# A minibinder on the strands and loops of an S24 family peptidase

The surface covered by this binder lay on an S24 family peptidase from Coriobacteriia, whose sequence here may be a single domain. It comprised strands bearing hydrophobic side chains, a short turn of glycine, serine and threonine, and a longer loop rich in acidic residues. The 92-residue minibinder met it mainly through helices 3 and 4.

Target sequence: MDQIDPVTKKPKGSPYMPAGAMPVVASSATVPLLTLGRVHAGSLADEEEVAHRVEVPASVCAGHPRAFALEVEGDCMNRVIPEGSHVLVDPDRQPANGSIAVVETEDYRAVMRRWYKGSTKLMLSADSFEDYEDMIFGMDDGPVRVIGTVVWFQAADEME

Starting binder sequence: RYEEVRRAFERLINDPGLTPAQTIRKLLAVFEAYLDSVRGGAYVMRVARNFRRNARAFEREILKEGNGGKEDAEAYAALLLNMVQRIEKALQ

Predicted complex (target, then binder):
Amino acid sequence: MDQIDPVTKKPKGSPYMPAGAMPVVASSATVPLLTLGRVHAGSLADEEEVAHRVEVPASVCAGHPRAFALEVEGDCMNRVIPEGSHVLVDPDRQPANGSIAVVETEDYRAVMRRWYKGSTKLMLSADSFEDYEDMIFGMDDGPVRVIGTVVWFQAADEME
Amino acid sequence: RYEEVRRAFERLINDPGLTPAQTIRKLLAVFEAYLDSVRGGAYVMRVARNFRRNARAFEREILKEGNGGKEDAEAYAALLLNMVQRIEKALQ
Repeated sequence: MDQIDPVTKKPKGSPYMPAGAMPVVASSATVPLLTLGRVHAGSLADEEEVAHRVEVPASVCAGHPRAFALEVEGDCMNRVIPEGSHVLVDPDRQPANGSIAVVETEDYRAVMRRWYKGSTKLMLSADSFEDYEDMIFGMDDGPVRVIGTVVWFQAADEME
Repeated sequence: RYEEVRRAFERLINDPGLTPAQTIRKLLAVFEAYLDSVRGGAYVMRVARNFRRNARAFEREILKEGNGGKEDAEAYAALLLNMVQRIEKALQ
């Protein structure tokens, strides 16, 4: 059976289950796993590459029905989110100041940064052990598109 | 400490006698006074220098169009507080 999930395994060695008994089942859900570059085209998340899915806690998904996962490339946020992690991105959530957002910039790149938005300026700040130049955009500068807000992250692999 | 800076920023943001541009300038001044007080190893001091440079650049860009608004001041304060928190964490 190729659908046995490490977090949803059926109980082993349970030869008898009384009426009303429930096996212990981990609560999980799956979301599409995309690469950061594939989010760039704006519609790729839903159509092209839902070949891989990532298990996340069901309670996390409950508030984020259109969320998808990305694998983190680079170290721009590595004080918070290690490179190689999977982040859960909610495209329906507008970032608040201090939130970690995924943002498409004019150079057809998506960046993951802390979000600080005022009335005339948007500031995007790295949170890294490495030095990064923080970004600032005017509200009337070219398109800066919010792809979504990071609402969760987890390791991509088992840590054993 | 972080809470001392946060409370100073809160007073500046809520001061009805300041324009948003004045608030933004005073936020940087408080932040730079904080940075002047930082004592740490080479890594912490490099981070503090980088944060001062970035904070000055942000102030300049916000005020460049002649008016920085109240929400700009609030966003700038939040950004500077994150820098303070990062320095305080590195000092632990």

All structures and binding outcomes here were computed, and none was measured. Each candidate carried one substitution in the binder and was compared with the current lead, the best design up to that point. Residues belong to the binder unless marked as the target's.

## Helix 4 at the acidic loop and the short turn

The first candidate carried R86Q, in helix 4. The arginine had packed against target D127, formed a salt bridge with it and hydrogen-bonded to the backbone of target A126, while lying near target R79. The substitution appeared to improve predicted binding. Glutamine kept only the packing on target D127, so relief from the neighboring positive charge may have outweighed the lost bonds in this setting. This candidate became the current lead.

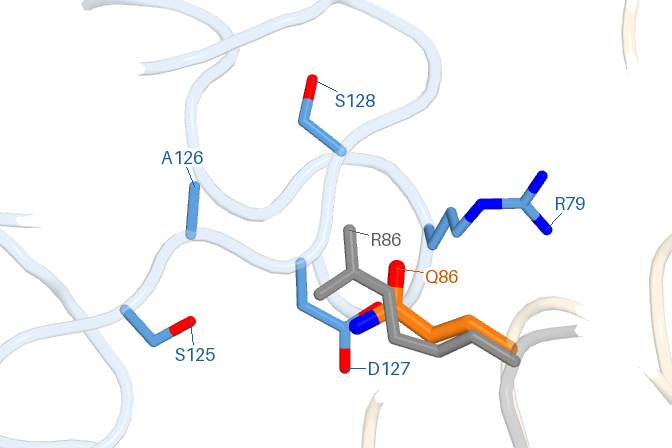
R86Q near target R79, A126 and D127, with the old side chain gray, the new one orange and target residues blue. In every panel, a dashed line is a polar contact in that particular model; the text goes by what most predictions agree on, which may be fewer bonds.

D72H replaced a helix 4 aspartate that lay against the turn, hydrogen-bonding to the backbone of target S119, T120 and K121 and to both hydroxyls there. In silico, it lowered affinity sharply. The variant could not be placed reliably on the target. Histidine probably could not reproduce the bonds gathered around one compact carboxylate.

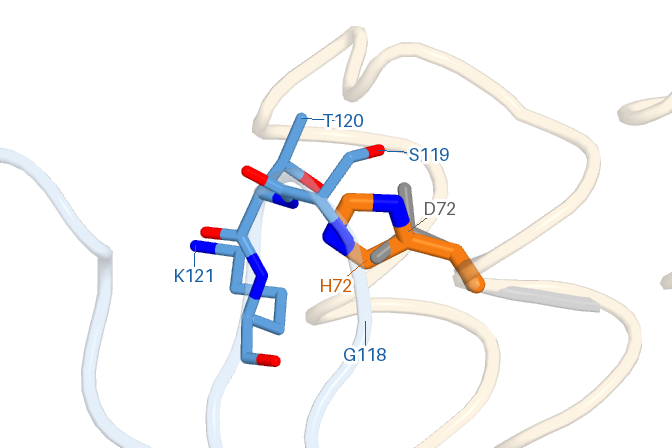
D72H, laid onto the earlier pose, beside target G118 through K121.

## Both helices along the target's loops

N54E changed a helix 3 asparagine that hydrogen-bonded to the backbone of target Y132 and rested on target D134. The computed verdict was strongly unfavorable. Glutamate brought a negative charge close to target D134, and binder N50 lost its contact with target D131. Repulsion and the missing backbone bond were the likely causes.

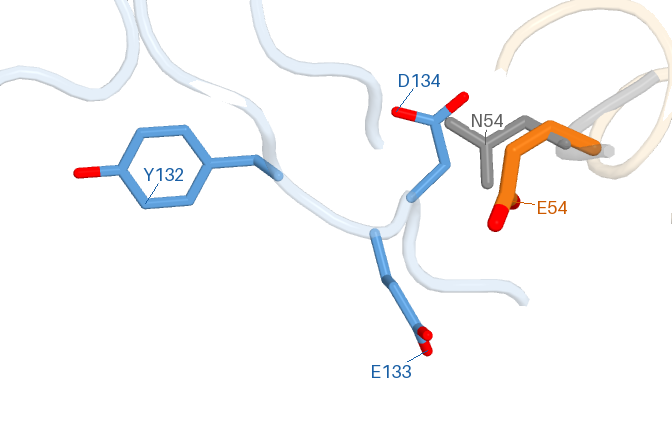
N54E beside target Y132, E133 and D134.

E71P altered an early residue of helix 4, where glutamate leaned on target G118 and S119. The modelled interface was plausibly far less stable, and no dependable bound arrangement emerged. Proline restricts the backbone and may have disturbed how neighboring D72 met the turn.

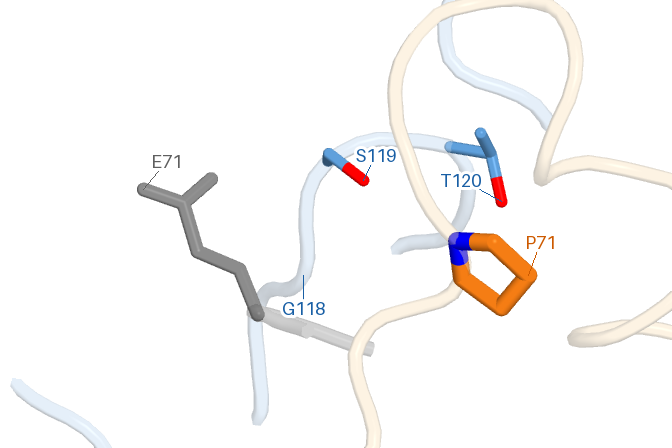
E71P, laid onto the earlier pose, near target G118, S119 and T120.

N50F put an aromatic ring in helix 3, where asparagine had touched target D131. It appeared to impair predicted binding severely. Phenylalanine spread across target D131, Y132 and E133, but binder N54 lost its bond to the backbone of target Y132. A rigid, nonpolar ring probably suited this charged loop poorly, despite touching more of it.

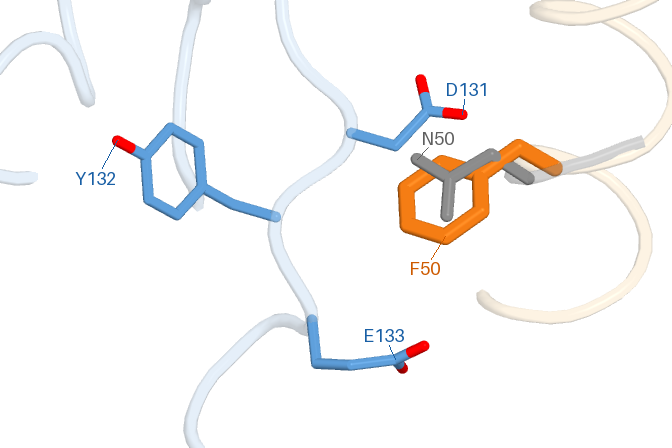
N50F beside target D131, Y132 and E133.

N54R returned to the asparagine that engaged target Y132 and D134. In silico, affinity hardly changed, and the current lead stayed. Arginine formed a salt bridge with target D134 and a hydrogen bond to target S125. Elsewhere, the backbone of E61 bonded to target K121, while N50 left target D131. The gains apparently balanced the losses, and the contrast with glutamate suggested that the sign of the charge mattered.

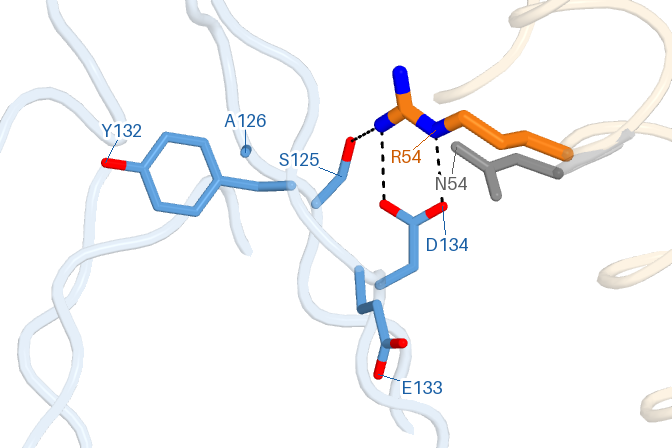
N54R with target S125, Y132 and D134.

Y43W enlarged a helix 3 tyrosine that hydrogen-bonded to target R79. The predicted verdict on binding was heavily unfavorable. Tryptophan only grazed that arginine. Losing the hydroxyl without a compensating interaction may have been costly, although an awkward fit of the larger ring was also possible.

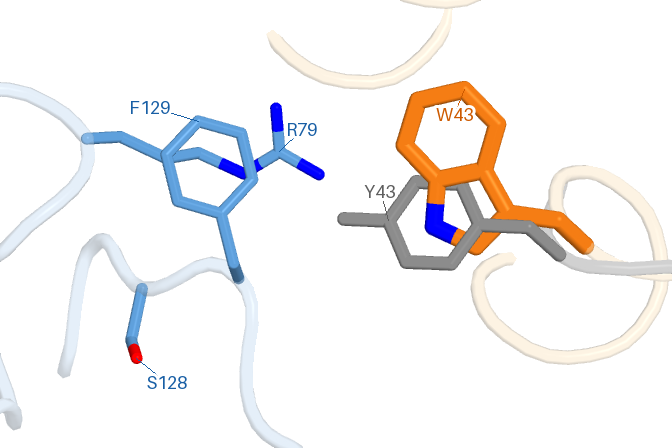
Y43W near target R79, S128 and F129.

## The strand beside the turn, and the acidic loop

A75H replaced a helix 4 alanine nestled against target Y116 and K117. The interface was predicted to be much less stable, and the binder's position became uncertain. The helix probably ran too close to the strand to admit a ring.

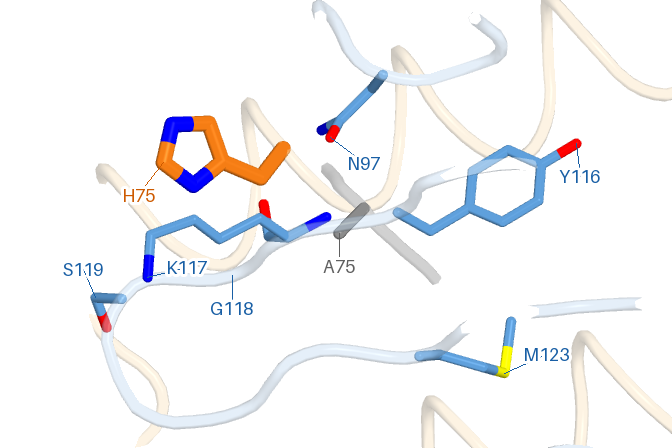
A75H among target N97, Y116, K117 and M123.

V47K changed a helix 3 valine that had no consistent contact with the target. In the prediction, it appeared to strengthen binding. Lysine hydrogen-bonded to the backbone of target S128 and E130 and formed a salt bridge with target D131. Nearby, N50 and N54 gained bonds to the backbone of target Y132 and D134, respectively, while Y43 exchanged its bond to target R79 for packing on target F129. A long, positive side chain likely suited the loop because it could reach both backbone oxygens and a carboxylate. V47K+R86Q became the current lead.

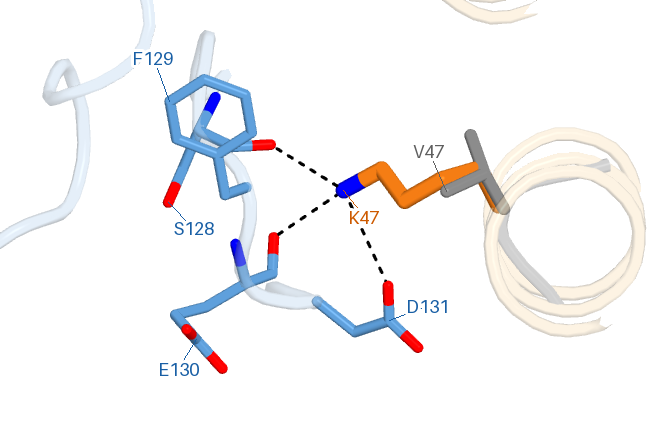
V47K beside target S128 through D131.

A75R tested a long, flexible side chain in place of the alanine against target Y116 and K117. In silico, affinity fell steeply, with no trustworthy placement of the binder. Together with histidine, this pointed to a shortage of room that flexibility could not overcome.

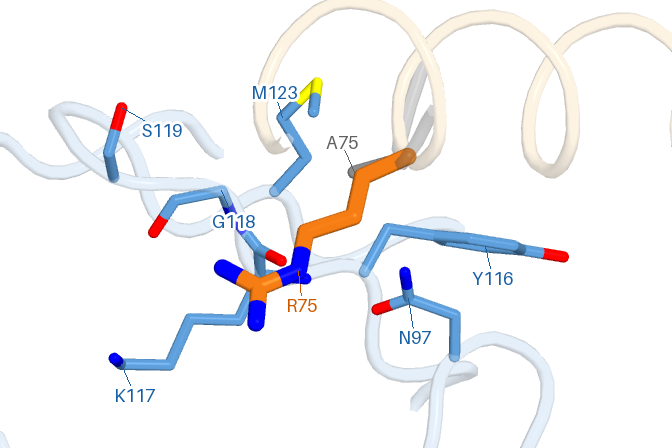
A75R, laid onto the earlier pose, near target Y116 and K117.

Q86R restored the starting arginine where glutamine now rested on target R79 and D127. The computed verdict was neutral, and glutamine was retained. Arginine regained its bonds to target A126 and D127 but again sat near the like charge of target R79, and binder L79 lost contact with target S125. Glutamine's earlier advantage thus seemed to depend on context, fading once K47 was present, for reasons the contacts did not reveal.

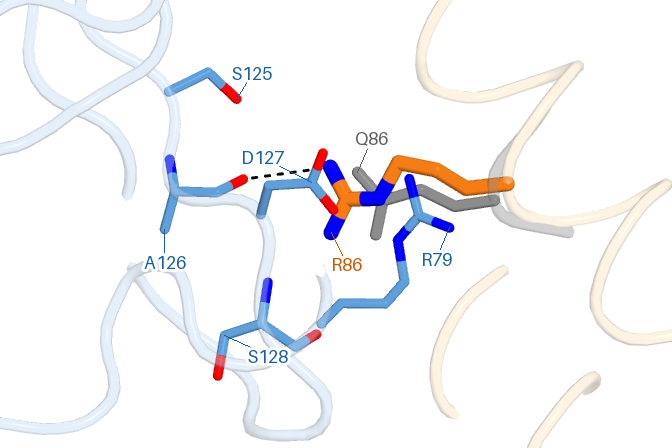
Q86R near target R79, A126 and D127.

## The hydrophobic face of the strands

L79V shortened a helix 4 leucine that lay across target Y116, M123 and S125. The modelled interface was plausibly as stable as before. Valine reached only target Y116, which suggested that the other contacts were dispensable, perhaps because F58 and I62 also covered target M123.

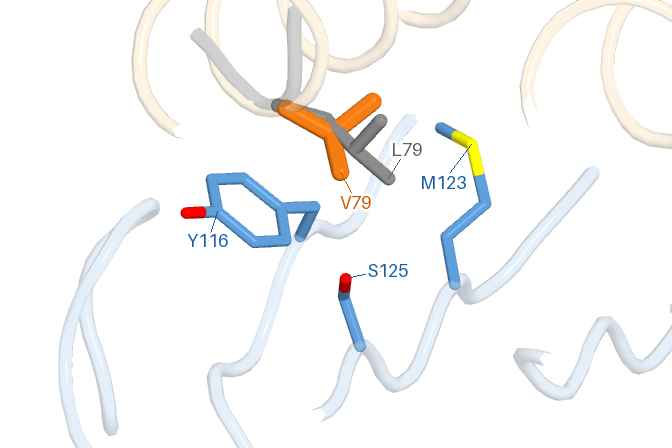
L79V facing target Y116, M123 and S125.

L79F enlarged the same leucine over the same patch. It appeared to have no real effect on predicted binding. Phenylalanine kept leucine's partners, although D72 stopped packing against target S119. The position seemed to accept hydrophobic side chains of varied size, and leucine stayed.

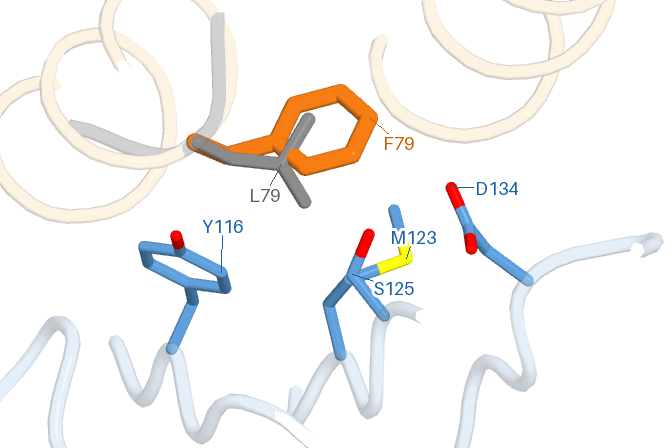
L79F facing target Y116, M123, S125 and D134.

## Helix 3 over the acidic loop

N50S trimmed the asparagine that now both touched target D131 and bonded to the backbone of target Y132. In silico, affinity was essentially unaltered. Serine kept only the contact with target D131. Elsewhere, N54 lost a hydrogen bond to target D134 while Q86 gained one to target D127, possibly offsetting part of the loss.

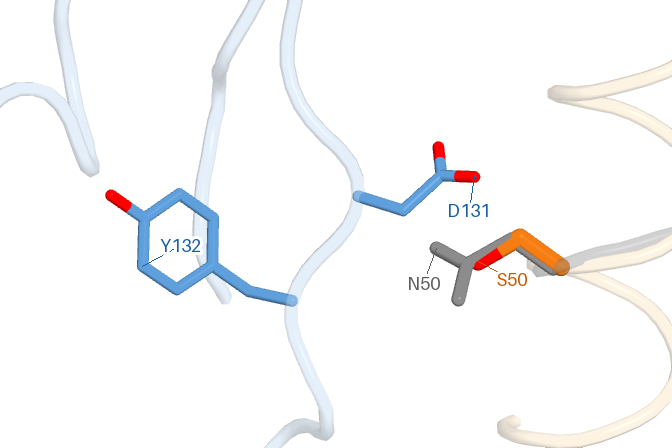
N50S beside target D131 and Y132.

N50R placed a long, positive side chain where that asparagine met target D131 and Y132. The predicted verdict was neutral, so asparagine remained. Arginine lay against both residues without the backbone bond, and N54 lost its bond to the backbone of target D134. Flexible or polar groups seemed more acceptable here than phenylalanine, though that ring had been tested only without K47.

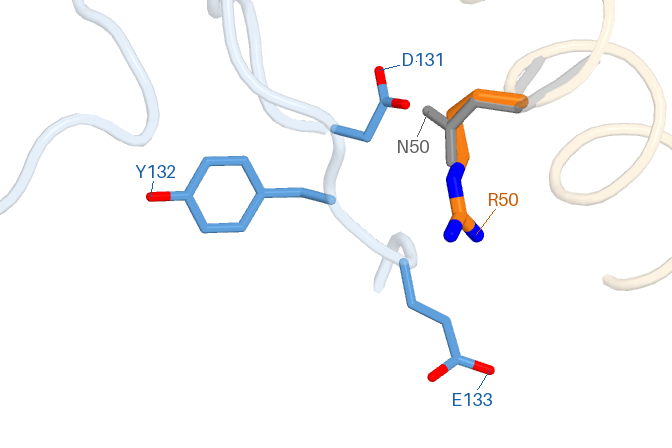
N50R beside target D131, Y132 and E133.

## The short turn and the length of helix 4

D72P replaced the aspartate hydrogen-bonded to target S119, T120 and K121. The resulting interface was expected to be far less stable, and no convincing bound position was found. Proline could have distorted the helix, but the similar result with histidine pointed to the missing carboxylate as a shared cause.

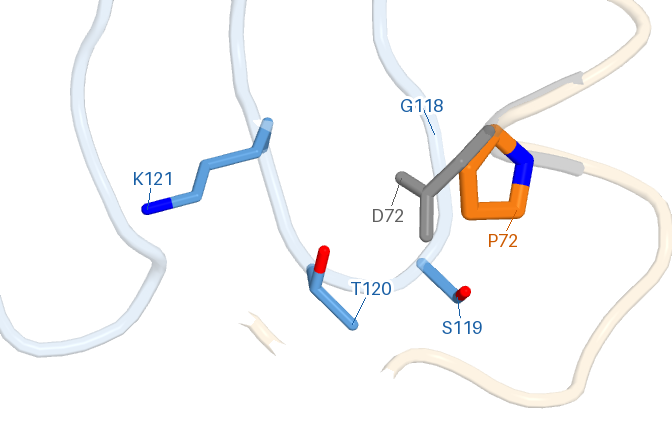
D72P, laid onto the earlier pose, beside target G118 through K121.

G69A added a methyl group in the loop before helix 4, where glycine just brushed target S119. It appeared to leave predicted binding unchanged and was not kept. Alanine made the same faint contact, while D72 lost its packing on that serine. There was probably room for a small side chain.

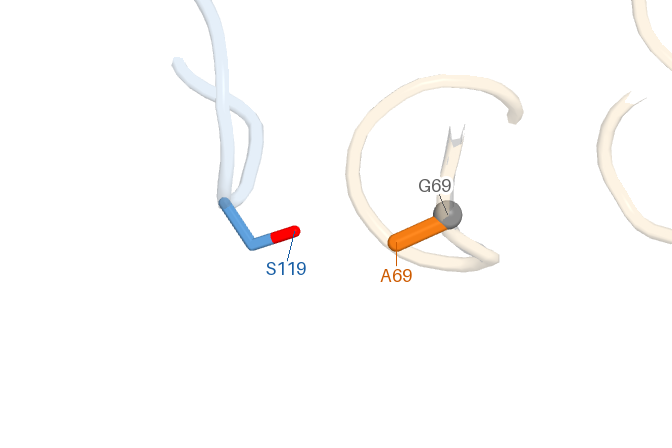
G69A near target S119.

Q85M exchanged a helix 4 glutamine that had no lasting contact with the target. In silico, affinity stayed about the same, and the current lead stood. Methionine likewise found no steady partner, which probably explained the result, although the backbone of distant E61 gained a hydrogen bond to target K121.

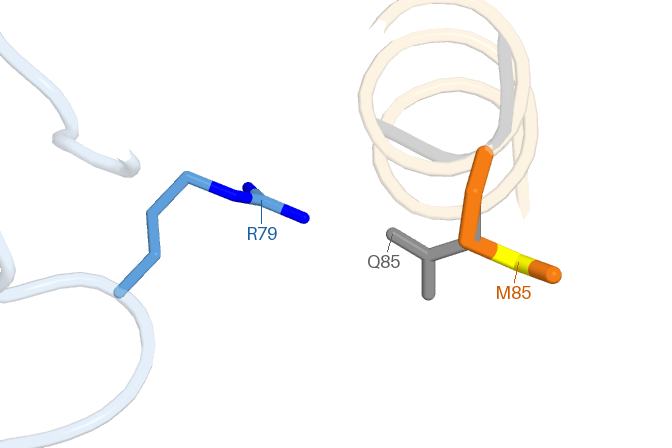
Q85M shown with target R79.

## The whole interface

The best design overall carried V47K+R86Q and ranked far above the start in predicted binding.

Final binder sequence: RYEEVRRAFERLINDPGLTPAQTIRKLLAVFEAYLDSVRGGAYVMRKARNFRRNARAFEREILKEGNGGKEDAEAYAALLLNMVQQIEKALQ

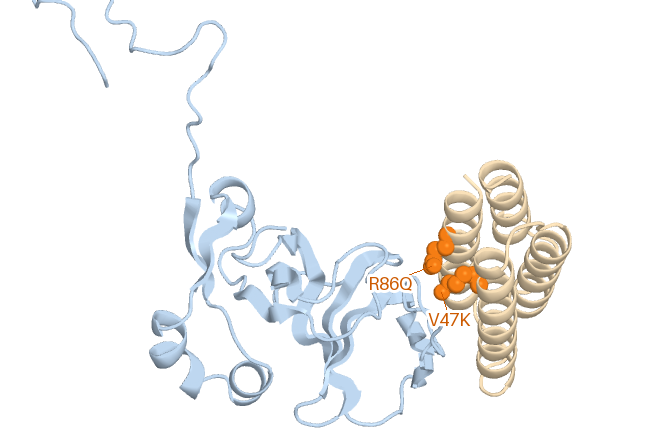
The final complex, with the target pale blue, the binder pale orange and the side chains from V47K+R86Q as orange spheres.

At the target's turn and adjoining strand, the predictions favored aspartate at binder position 72 for its hydrogen bonds and a small alanine at 75. Across the strands, F58, I62, Y76, A78 and L79 covered target Y116, M123 and I136. Of those binder positions only 79 was varied, and valine, leucine and phenylalanine served about equally.

Along the acidic loop, the predictions favored lysine at 47, a polar side chain at 50, asparagine or arginine at 54, and tyrosine over tryptophan at 43. R46 added a salt bridge to target D131 but was never varied. Glutamine at 86 matched or bettered arginine, depending on context.

The changes to avoid, by the same predictions, were a negative charge at 54, phenylalanine at 50, bulk at 75, proline at 71 and loss of the aspartate at 72. The target appeared to reward side chains matched to its local charge, space and backbone groups more than it rewarded extra contact alone.